Editing a nanobody against an HxlR family transcriptional regulator

The target is an HxlR family transcriptional regulator from Bacteroidota: MKELKSSCPINQYLEVFGDKWTLLIIRDIMFDGKRYFNEIRESDEKIASNILTDRLNKLEESGIVIKTKDAKHKQKNIYTLTQTGINLMPIMIAMSLWSLNHRKVSEKDRAHVSELVKGGKELQDKMSAVLLKEYEAISKK

The starting nanobody, numbered sequentially rather than by an antibody scheme, is: QLQLVESGGGLVQAGGSMRLSCAASRNTENIWVGWHRQAPGKQRELVAKIKIDRTNYADSVKGRFTISRDNTKNTVYLQMNSLKVEDTAVYYCAAAPWSSSWDYWGQGTQVTVSS

Folding the sequences together gives this model.
Amino acid sequence: MKELKSSCPINQYLEVFGDKWTLLIIRDIMFDGKRYFNEIRESDEKIASNILTDRLNKLEESGIVIKTKDAKHKQKNIYTLTQTGINLMPIMIAMSLWSLNHRKVSEKDRAHVSELVKGGKELQDKMSAVLLKEYEAISKK
Amino acid sequence: QLQLVESGGGLVQAGGSMRLSCAASRNTENIWVGWHRQAPGKQRELVAKIKIDRTNYADSVKGRFTISRDNTKNTVYLQMNSLKVEDTAVYYCAAAPWSSSWDYWGQGTQVTVSS
């Protein structure tokens, strides 16, 4: 991050997440249980491999994602969220709620988002704790 | 890719008990994992599902079946008690990520309840 358009907190957020792919990658790791490059590439949006590589590299450089070697398959990398990445969870849920209220959302997606919203802080804290435990286990050498 | 492997099926007398296991290749706590079954000539139906500490059961199995998880083994269990002949089916373990339907499936395990 060499230069910002402004110091506005919304603009600082957009400098990291202001494209069509970065928050979808975070969704895949945070909510869909995805950890490997090929799993994220196979998501419904079908992100191109070169874009996915670039965005994962930027997320790692920003301290949002950590990449580690799979202990069982040394040729594969595991992508997990750092605490900074996990802290996006309330924002991701609020964005999804906005979409429920203002856009056409399938009944399946509506049910899933409604579950997260109704679960509130208690559910968010439990899900965040699972992600943090996983990050701590992987980041220890 | 997430892999799911069922075990524990077989033959059991009506009124008996059986426990099915679904071993996952990684942690699945934050997504739905569920047991589905398909009896001969019938459509596949969801029997029970679990996410974190949340569970849901089909009406036909409430009070008889219990879904649970051992996170140290990445394994989800279906404890089936008071088994009936109509519980005879192939039982499949499946997982459903946040934004989609059941995308990951095991190979299935046969449960046969004899009278």
């Amino acid at each position: 991050m060499k230069e910002l358009k402004s110091s506005c907190p919304i603009n600082q957020y957009l400098e990291v997440f202001g494209d069509k792919w970065t928050l979808l990658i975070i969704r895949d790791i945070m909510f869909d249980g995805k950890r490997y490059f090929n799993e994220i590439r196979e998501s419904d949006e079908k992100i191109a491999s070169n874009i996915l590589t670039d965005r994962l590299n930027k997320l790692e450089e920003s301290g949002i994602v950590i990449k580690t070697k799979d202990a069982k398959h040394k040729q594969k990398n595991i992508y997990t969220l750092t605490q900074t990445g996990i802290n996006l969870m309330p924002i991701m849920i609020a964005m999804s709620l906005w979409s429920l209220n203002h856009r056409k959302v399938s009944e399946k997606d509506r049910a899933h988002v409604s579950e997260l919203v109704k679960g509130g802080k208690e559910l968010q804290d439990k899900m965040s704790a699972v992600l943090l435990k996983e990050y701590e286990a992987i980041s220890k050498k | 890719q997430l892999q799911l492997v069922e075990s524990g099926g077989g033959l059991v007398q009506a009124g008996g008990s059986m426990r099915l296991s679904c071993a996952a290749s990684r942690n699945t706590e934050n997504i739905w994992v569920g047991w589905h079954r398909q009896a001969p000539g019938k459509q596949r139906e969801l029997v029970a599902k679990i996410k974190i500490d949340r569970t849901n059961y089909a009406d036909s199995v409430k009070g008889r079946f219990t879904i649970s998880r051992d996170n140290t083994k990445n394994t989800v269990y279906l404890q089936m008690n008071s088994l009936k002949v109509e519980d005879t089916a192939v039982y499949y373990c499946a997982a459903a990520p946040w934004s989609s339907s059941w995308d990951y499936w095991g190979q299935g395990t046969q449960v046969t309840v004899s009278s």

Every structure and outcome here is a computed prediction, and none rests on a binding measurement.

The first variant, R26E in CDR1, ranks far lower than the starting design, which remains the parent (the best design so far). The binder's R26 forms a salt bridge with target E39 and a hydrogen bond to the backbone of target G33. With glutamate there, the nanobody cannot be placed on the target with any confidence. The likely cause is that the edit removes a hydrogen bond donor and sets one negative charge against another.

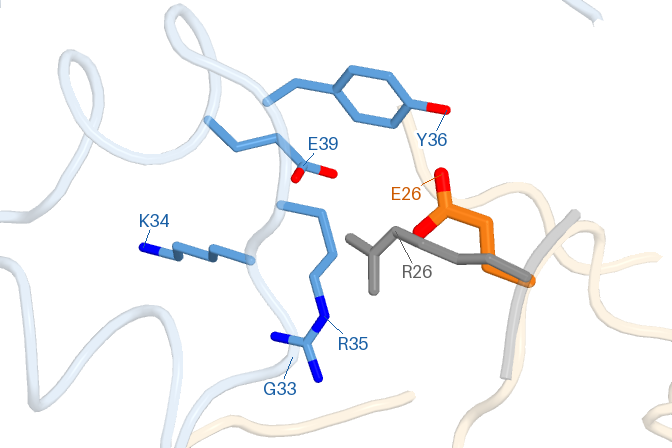
R26E is shown with the old side chain in gray, the new one in orange, and target residues including G33 and E39 in blue. These views use one predicted model apiece and draw its polar contacts as dashes; the text follows the consensus of the predictions, so the two can differ.

N30D, also in CDR1, is predicted to bind far worse. The asparagine lies against target M127 and V130 and hydrogen bonds to the M127 backbone, whereas the aspartate variant yields no reliable bound arrangement. Aspartate has nearly the same shape but lacks the amide NH2, so it probably gives up that bond while bringing a charge close to nonpolar side chains.

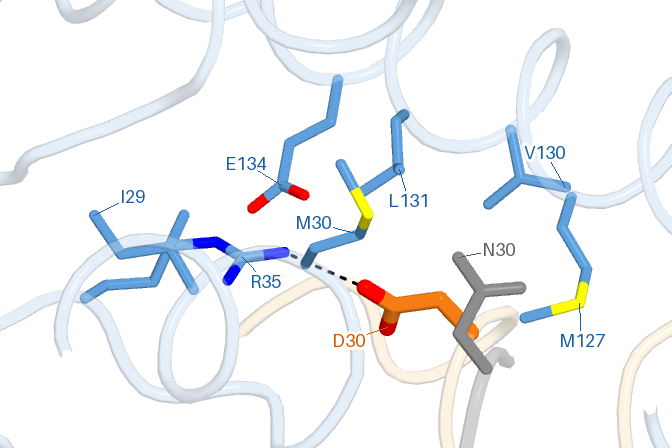
N30D is shown with target M30, M127, V130 and L131.

With Y104F in CDR3, the prediction is essentially unchanged, and the parent stays. The tyrosine only grazes target K34, and the phenylalanine only grazes target E39. The hydroxyl seems to contribute little in this parent.

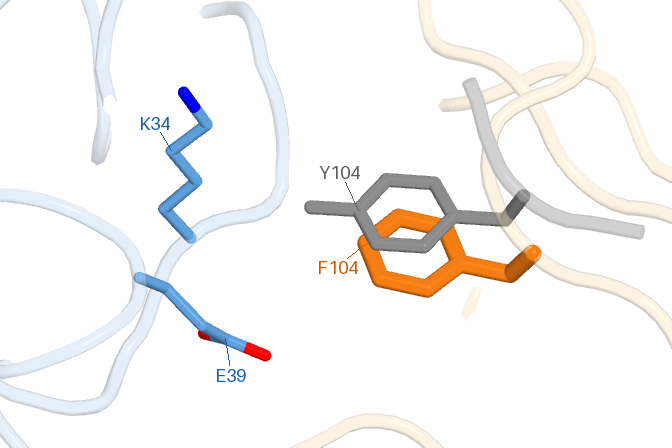
Y104F is shown beside target K34 and E39.

K51L in CDR2 comes out ahead in the prediction and becomes the parent. The lysine forms a salt bridge with target E115, while the leucine makes no lasting contact with the target. Elsewhere, binder I52 gains packing against target L123, and binder S99 against target R27. The benefit may therefore be indirect. An exposed salt bridge can also be worth little, since both charges must shed some water to pair.

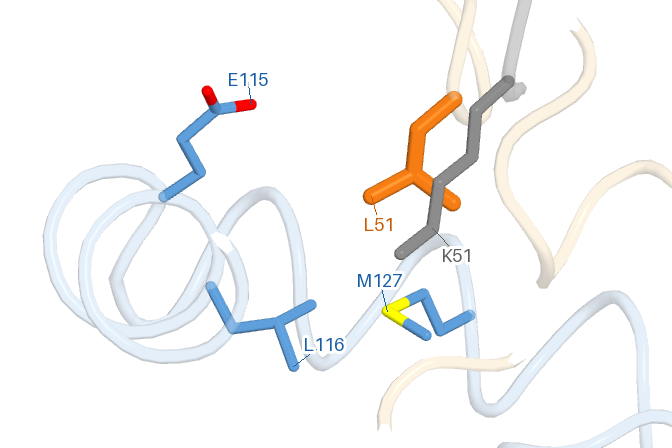
K51L is shown with target E115, L116 and M127.

On the K51L parent, N30Y in CDR1 ranks lower. The tyrosine rests against target G33, R35 and L131 and hydrogen bonds to R35, and binder D53 picks up packing with target K126. However, the asparagine's contacts with target M127 and V130 are gone, including the bond to the backbone. The new contacts apparently do not make up for a small, well-placed amide.

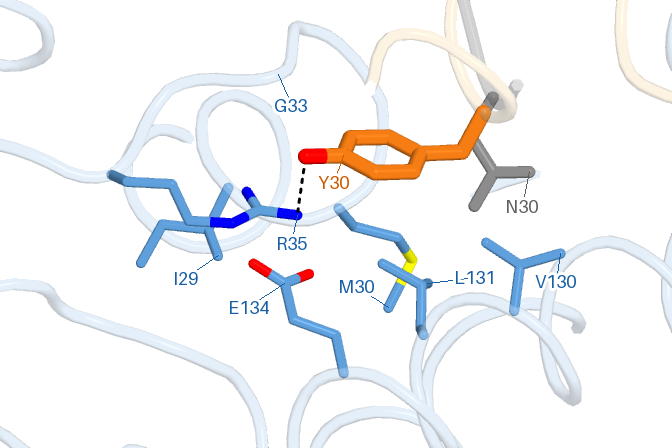
N30Y is shown with target G33, R35, V130 and L131.

I52E in CDR2 comes out far behind in the prediction. Both side chains sit against target L123, K126 and M127, so the list of partners does not explain the drop. Their chemistry suggests a reason: leucine and methionine offer a greasy surface that suits isoleucine, and removing water from a carboxylate there is probably costly even with a lysine nearby.

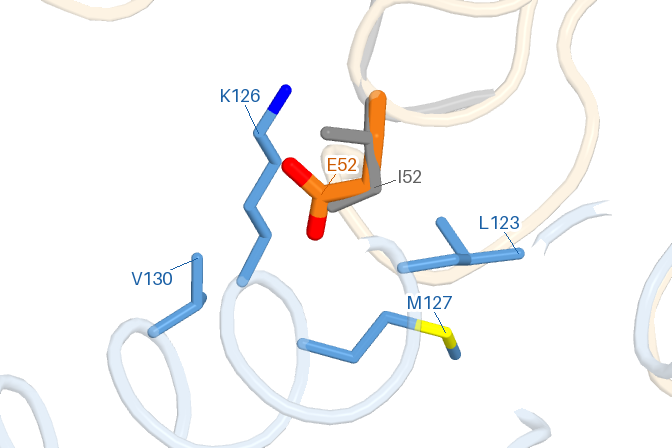
I52E is shown against target L123, K126, M127 and V130.

The CDR1 edit E29W is predicted to bind worse than the parent. Tryptophan touches target V130 just as glutamate does, finding no further partner for its large ring. Binder D53 gains packing with target K126, but the backbone of binder S99 loses a hydrogen bond to target D32. That loss may contribute, though the contacts give no firm explanation.

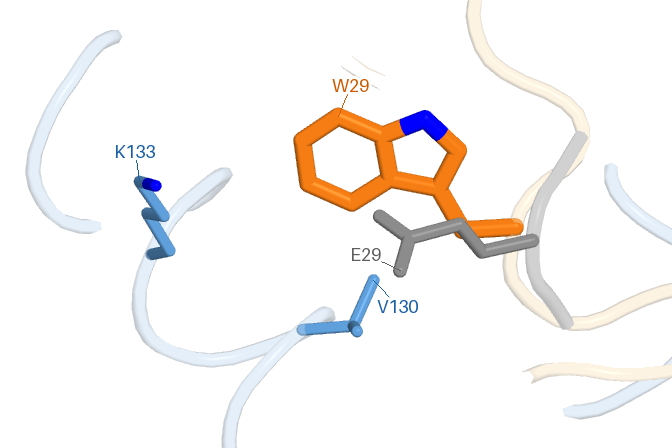
E29W is shown near target V130 and K133.

R54K in CDR2 ranks about level with the parent and is not kept. The arginine leans on target L123, whereas the lysine merely brushes target E115, and binder I52 also loses its packing with L123. These contacts with L123 appear to be dispensable.

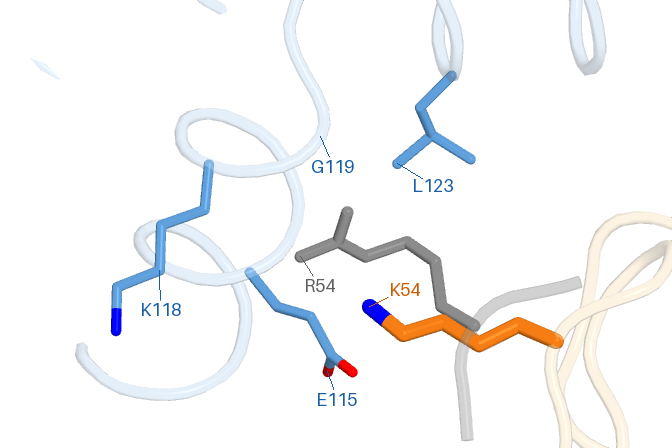
R54K is shown with target E115, K118, G119 and L123.

W102K in CDR3 is predicted to bind better, so the parent becomes K51L+W102K. The tryptophan has no consistent partner on the target, and the lysine only just reaches target K108. The larger changes lie elsewhere. Binder R26 gains a hydrogen bond to the backbone of target D32 and packing with G33, while approaching the like charge of K34. Meanwhile, binder N30 loses its packing with target V130, binder S99 its packing with target R27, and binder W98 its backbone hydrogen bond to target H112. This mixed exchange does not clearly account for the gain.

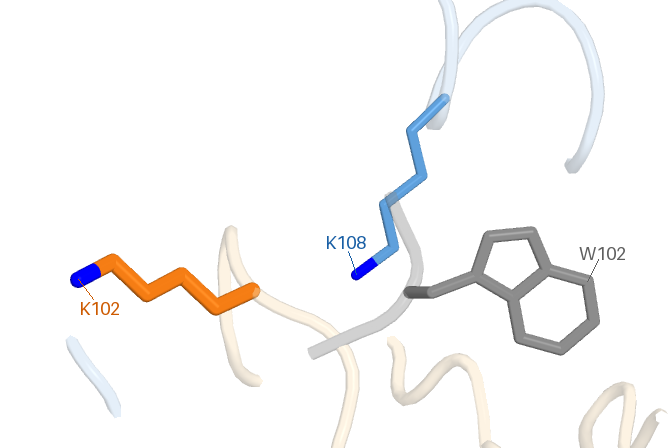
W102K is shown near target K108, with the old binder laid onto the new pose.

N30D, now made on K51L+W102K, ranks lower than this parent. Here the asparagine hydrogen bonds to the backbones of target M30 and M127 and nestles against target F31 and M127. The aspartate contacts only target V130, and the nanobody shifts. Binder R26 loses its recently gained contacts, and new hydrogen bonds from binder L2, W32 and W98 to target E39, E115 and F31, respectively, do not rescue the variant. Together with N30Y, the aspartate results suggest that this spot needs a compact, neutral hydrogen bond donor.

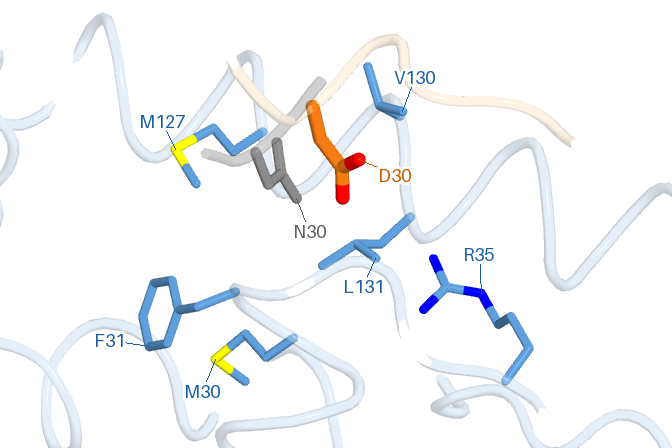
N30D is shown with target M30, F31, M127 and V130.

R54S in CDR2 makes no real difference to the prediction, leaving the parent in place. The arginine, which now forms a salt bridge with target E115 as well as touching L123, gives way to a serine that scarcely reaches L123. Binder K49 takes up a salt bridge with E115, perhaps compensating, while binder W98 loses packing and a hydrogen bond with target H112. As with R54K, arginine does not seem to be required.

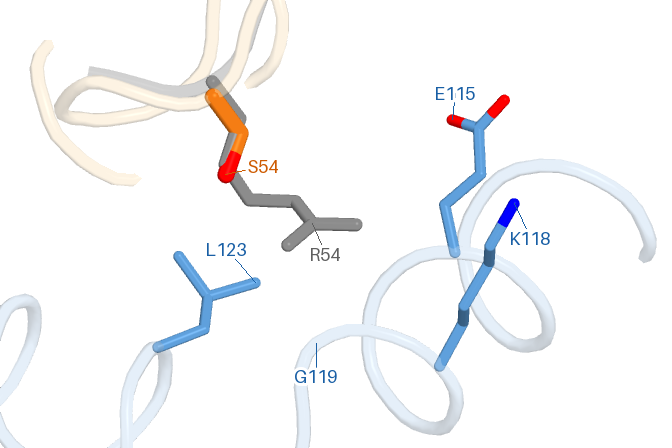
R54S is shown alongside target E115, K118, G119 and L123.

Another CDR2 edit, N56R, comes out about even and is not carried forward. The asparagine has no stable target contact, while the arginine lies against target E115 and forms a salt bridge with it. It also comes close to the positive charge of target K118, so attraction and repulsion may roughly cancel.

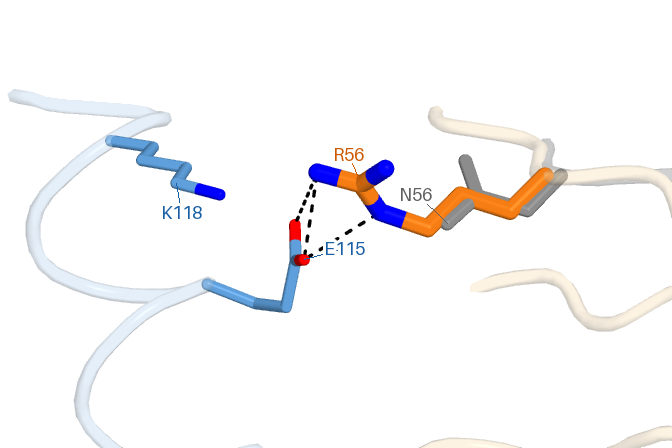
N56R is shown with target E115 and K118.

For W32S in CDR1, predicted binding is much the same, and the parent is retained. The tryptophan rests on target E115, which the serine hardly touches, and binder L51 now packs against E115 instead. Either the ring adds little or the leucine covers for its absence.

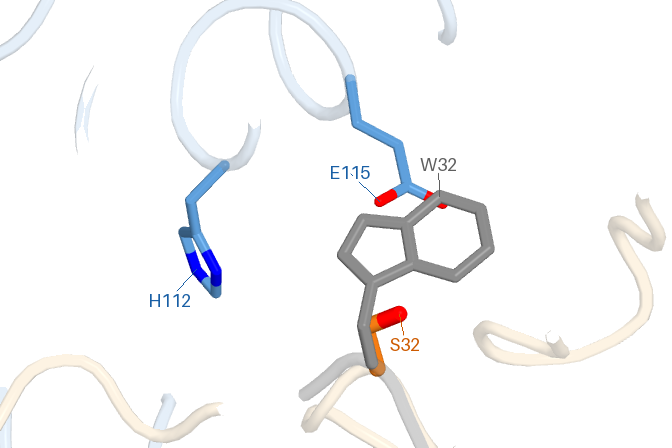
W32S is shown beside target H112 and E115.

S100D in CDR3 ranks alongside the parent and is set aside. Both residues hydrogen bond to target K108 through their backbone, which needs no particular side chain. The aspartate sits near the like charge of target D44. Binder W32 gains a hydrogen bond to target E115, while binder W98 loses one to target H112 and binder I52 loses packing with target L123. These changes appear to be minor or to balance out.

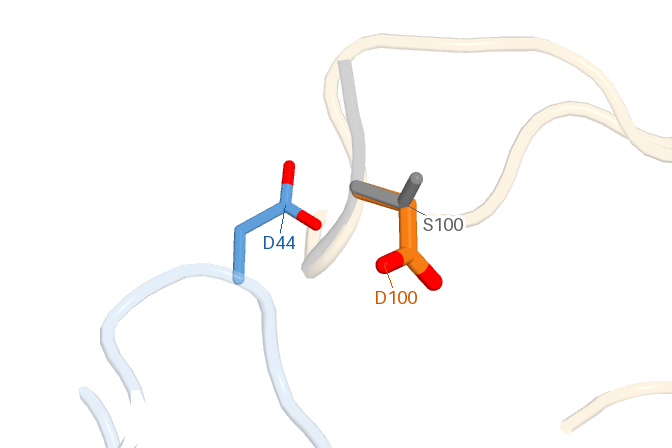
S100D is shown next to target D44.

I31L in CDR1 ranks higher and is carried forward. Isoleucine and leucine both lie against target D32, but the nanobody settles into a shifted position. The backbone of binder L2 gains a hydrogen bond to target E39, and binder N30 regains target V130. Binder R26 now rests against target R35, giving up its bond to the D32 backbone, its packing with G33 and its closeness to the positive K34. Moving the side chain's branch point may allow a better seating of CDR1, though no single contact can be credited.

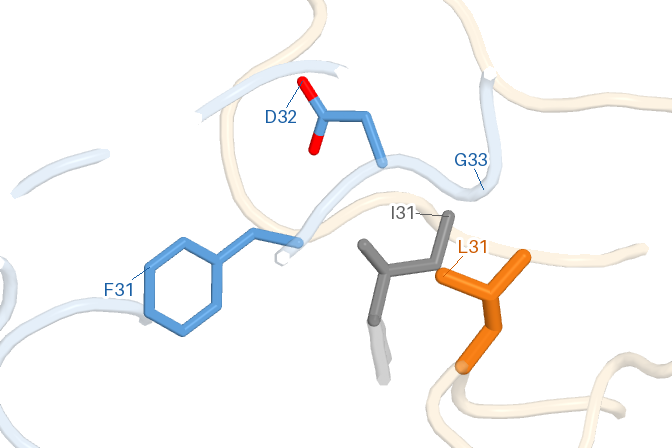
I31L is shown with target F31, D32 and G33.

The best design overall is I31L+K51L+W102K, which is predicted to bind far better than the start and has a confidently modelled interface: QLQLVESGGGLVQAGGSMRLSCAASRNTENLWVGWHRQAPGKQRELVAKILIDRTNYADSVKGRFTISRDNTKNTVYLQMNSLKVEDTAVYYCAAAPWSSSKDYWGQGTQVTVSS

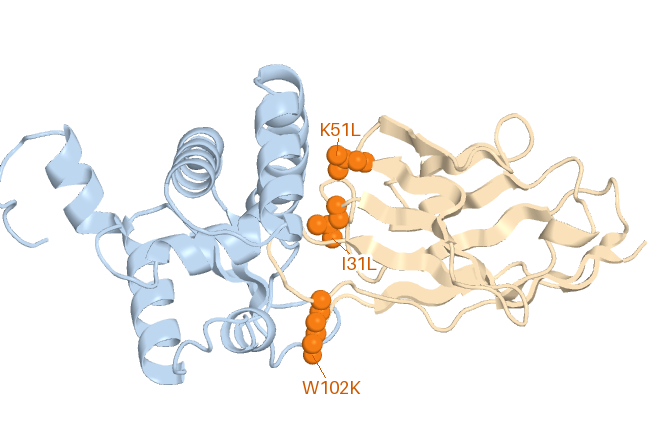
The whole final complex is shown with the target in pale blue, the binder in pale orange, and the side chains changed by I31L+K51L+W102K as orange spheres.

Against this target, the predictions most clearly favor keeping binder R26, N30 and I52. At 26 they favor a positive side chain that reaches target E39 and the G33 backbone, at 30 a small neutral amide that bonds to the backbone of target M127, and at 52 a hydrophobic side chain against target K126 and M127. In the final model, binder W98 also spreads across target F31, H112, E115, L116 and M127, while its CDR3 neighbors bond to target D32, D44 and K108. W98 looks central, but no variant tests it.

Around that core, the predictions favor leucine at binder positions 31 and 51 and lysine at 102, apparently through indirect effects on the fit. Binder positions 32, 54, 56, 100 and 104 tolerate the edits tried, and a salt bridge to target E115 brings no evident advantage. What the predictions disfavor is an acidic side chain at binder position 26, 30 or 52, or a bulky aromatic one at 29 or 30.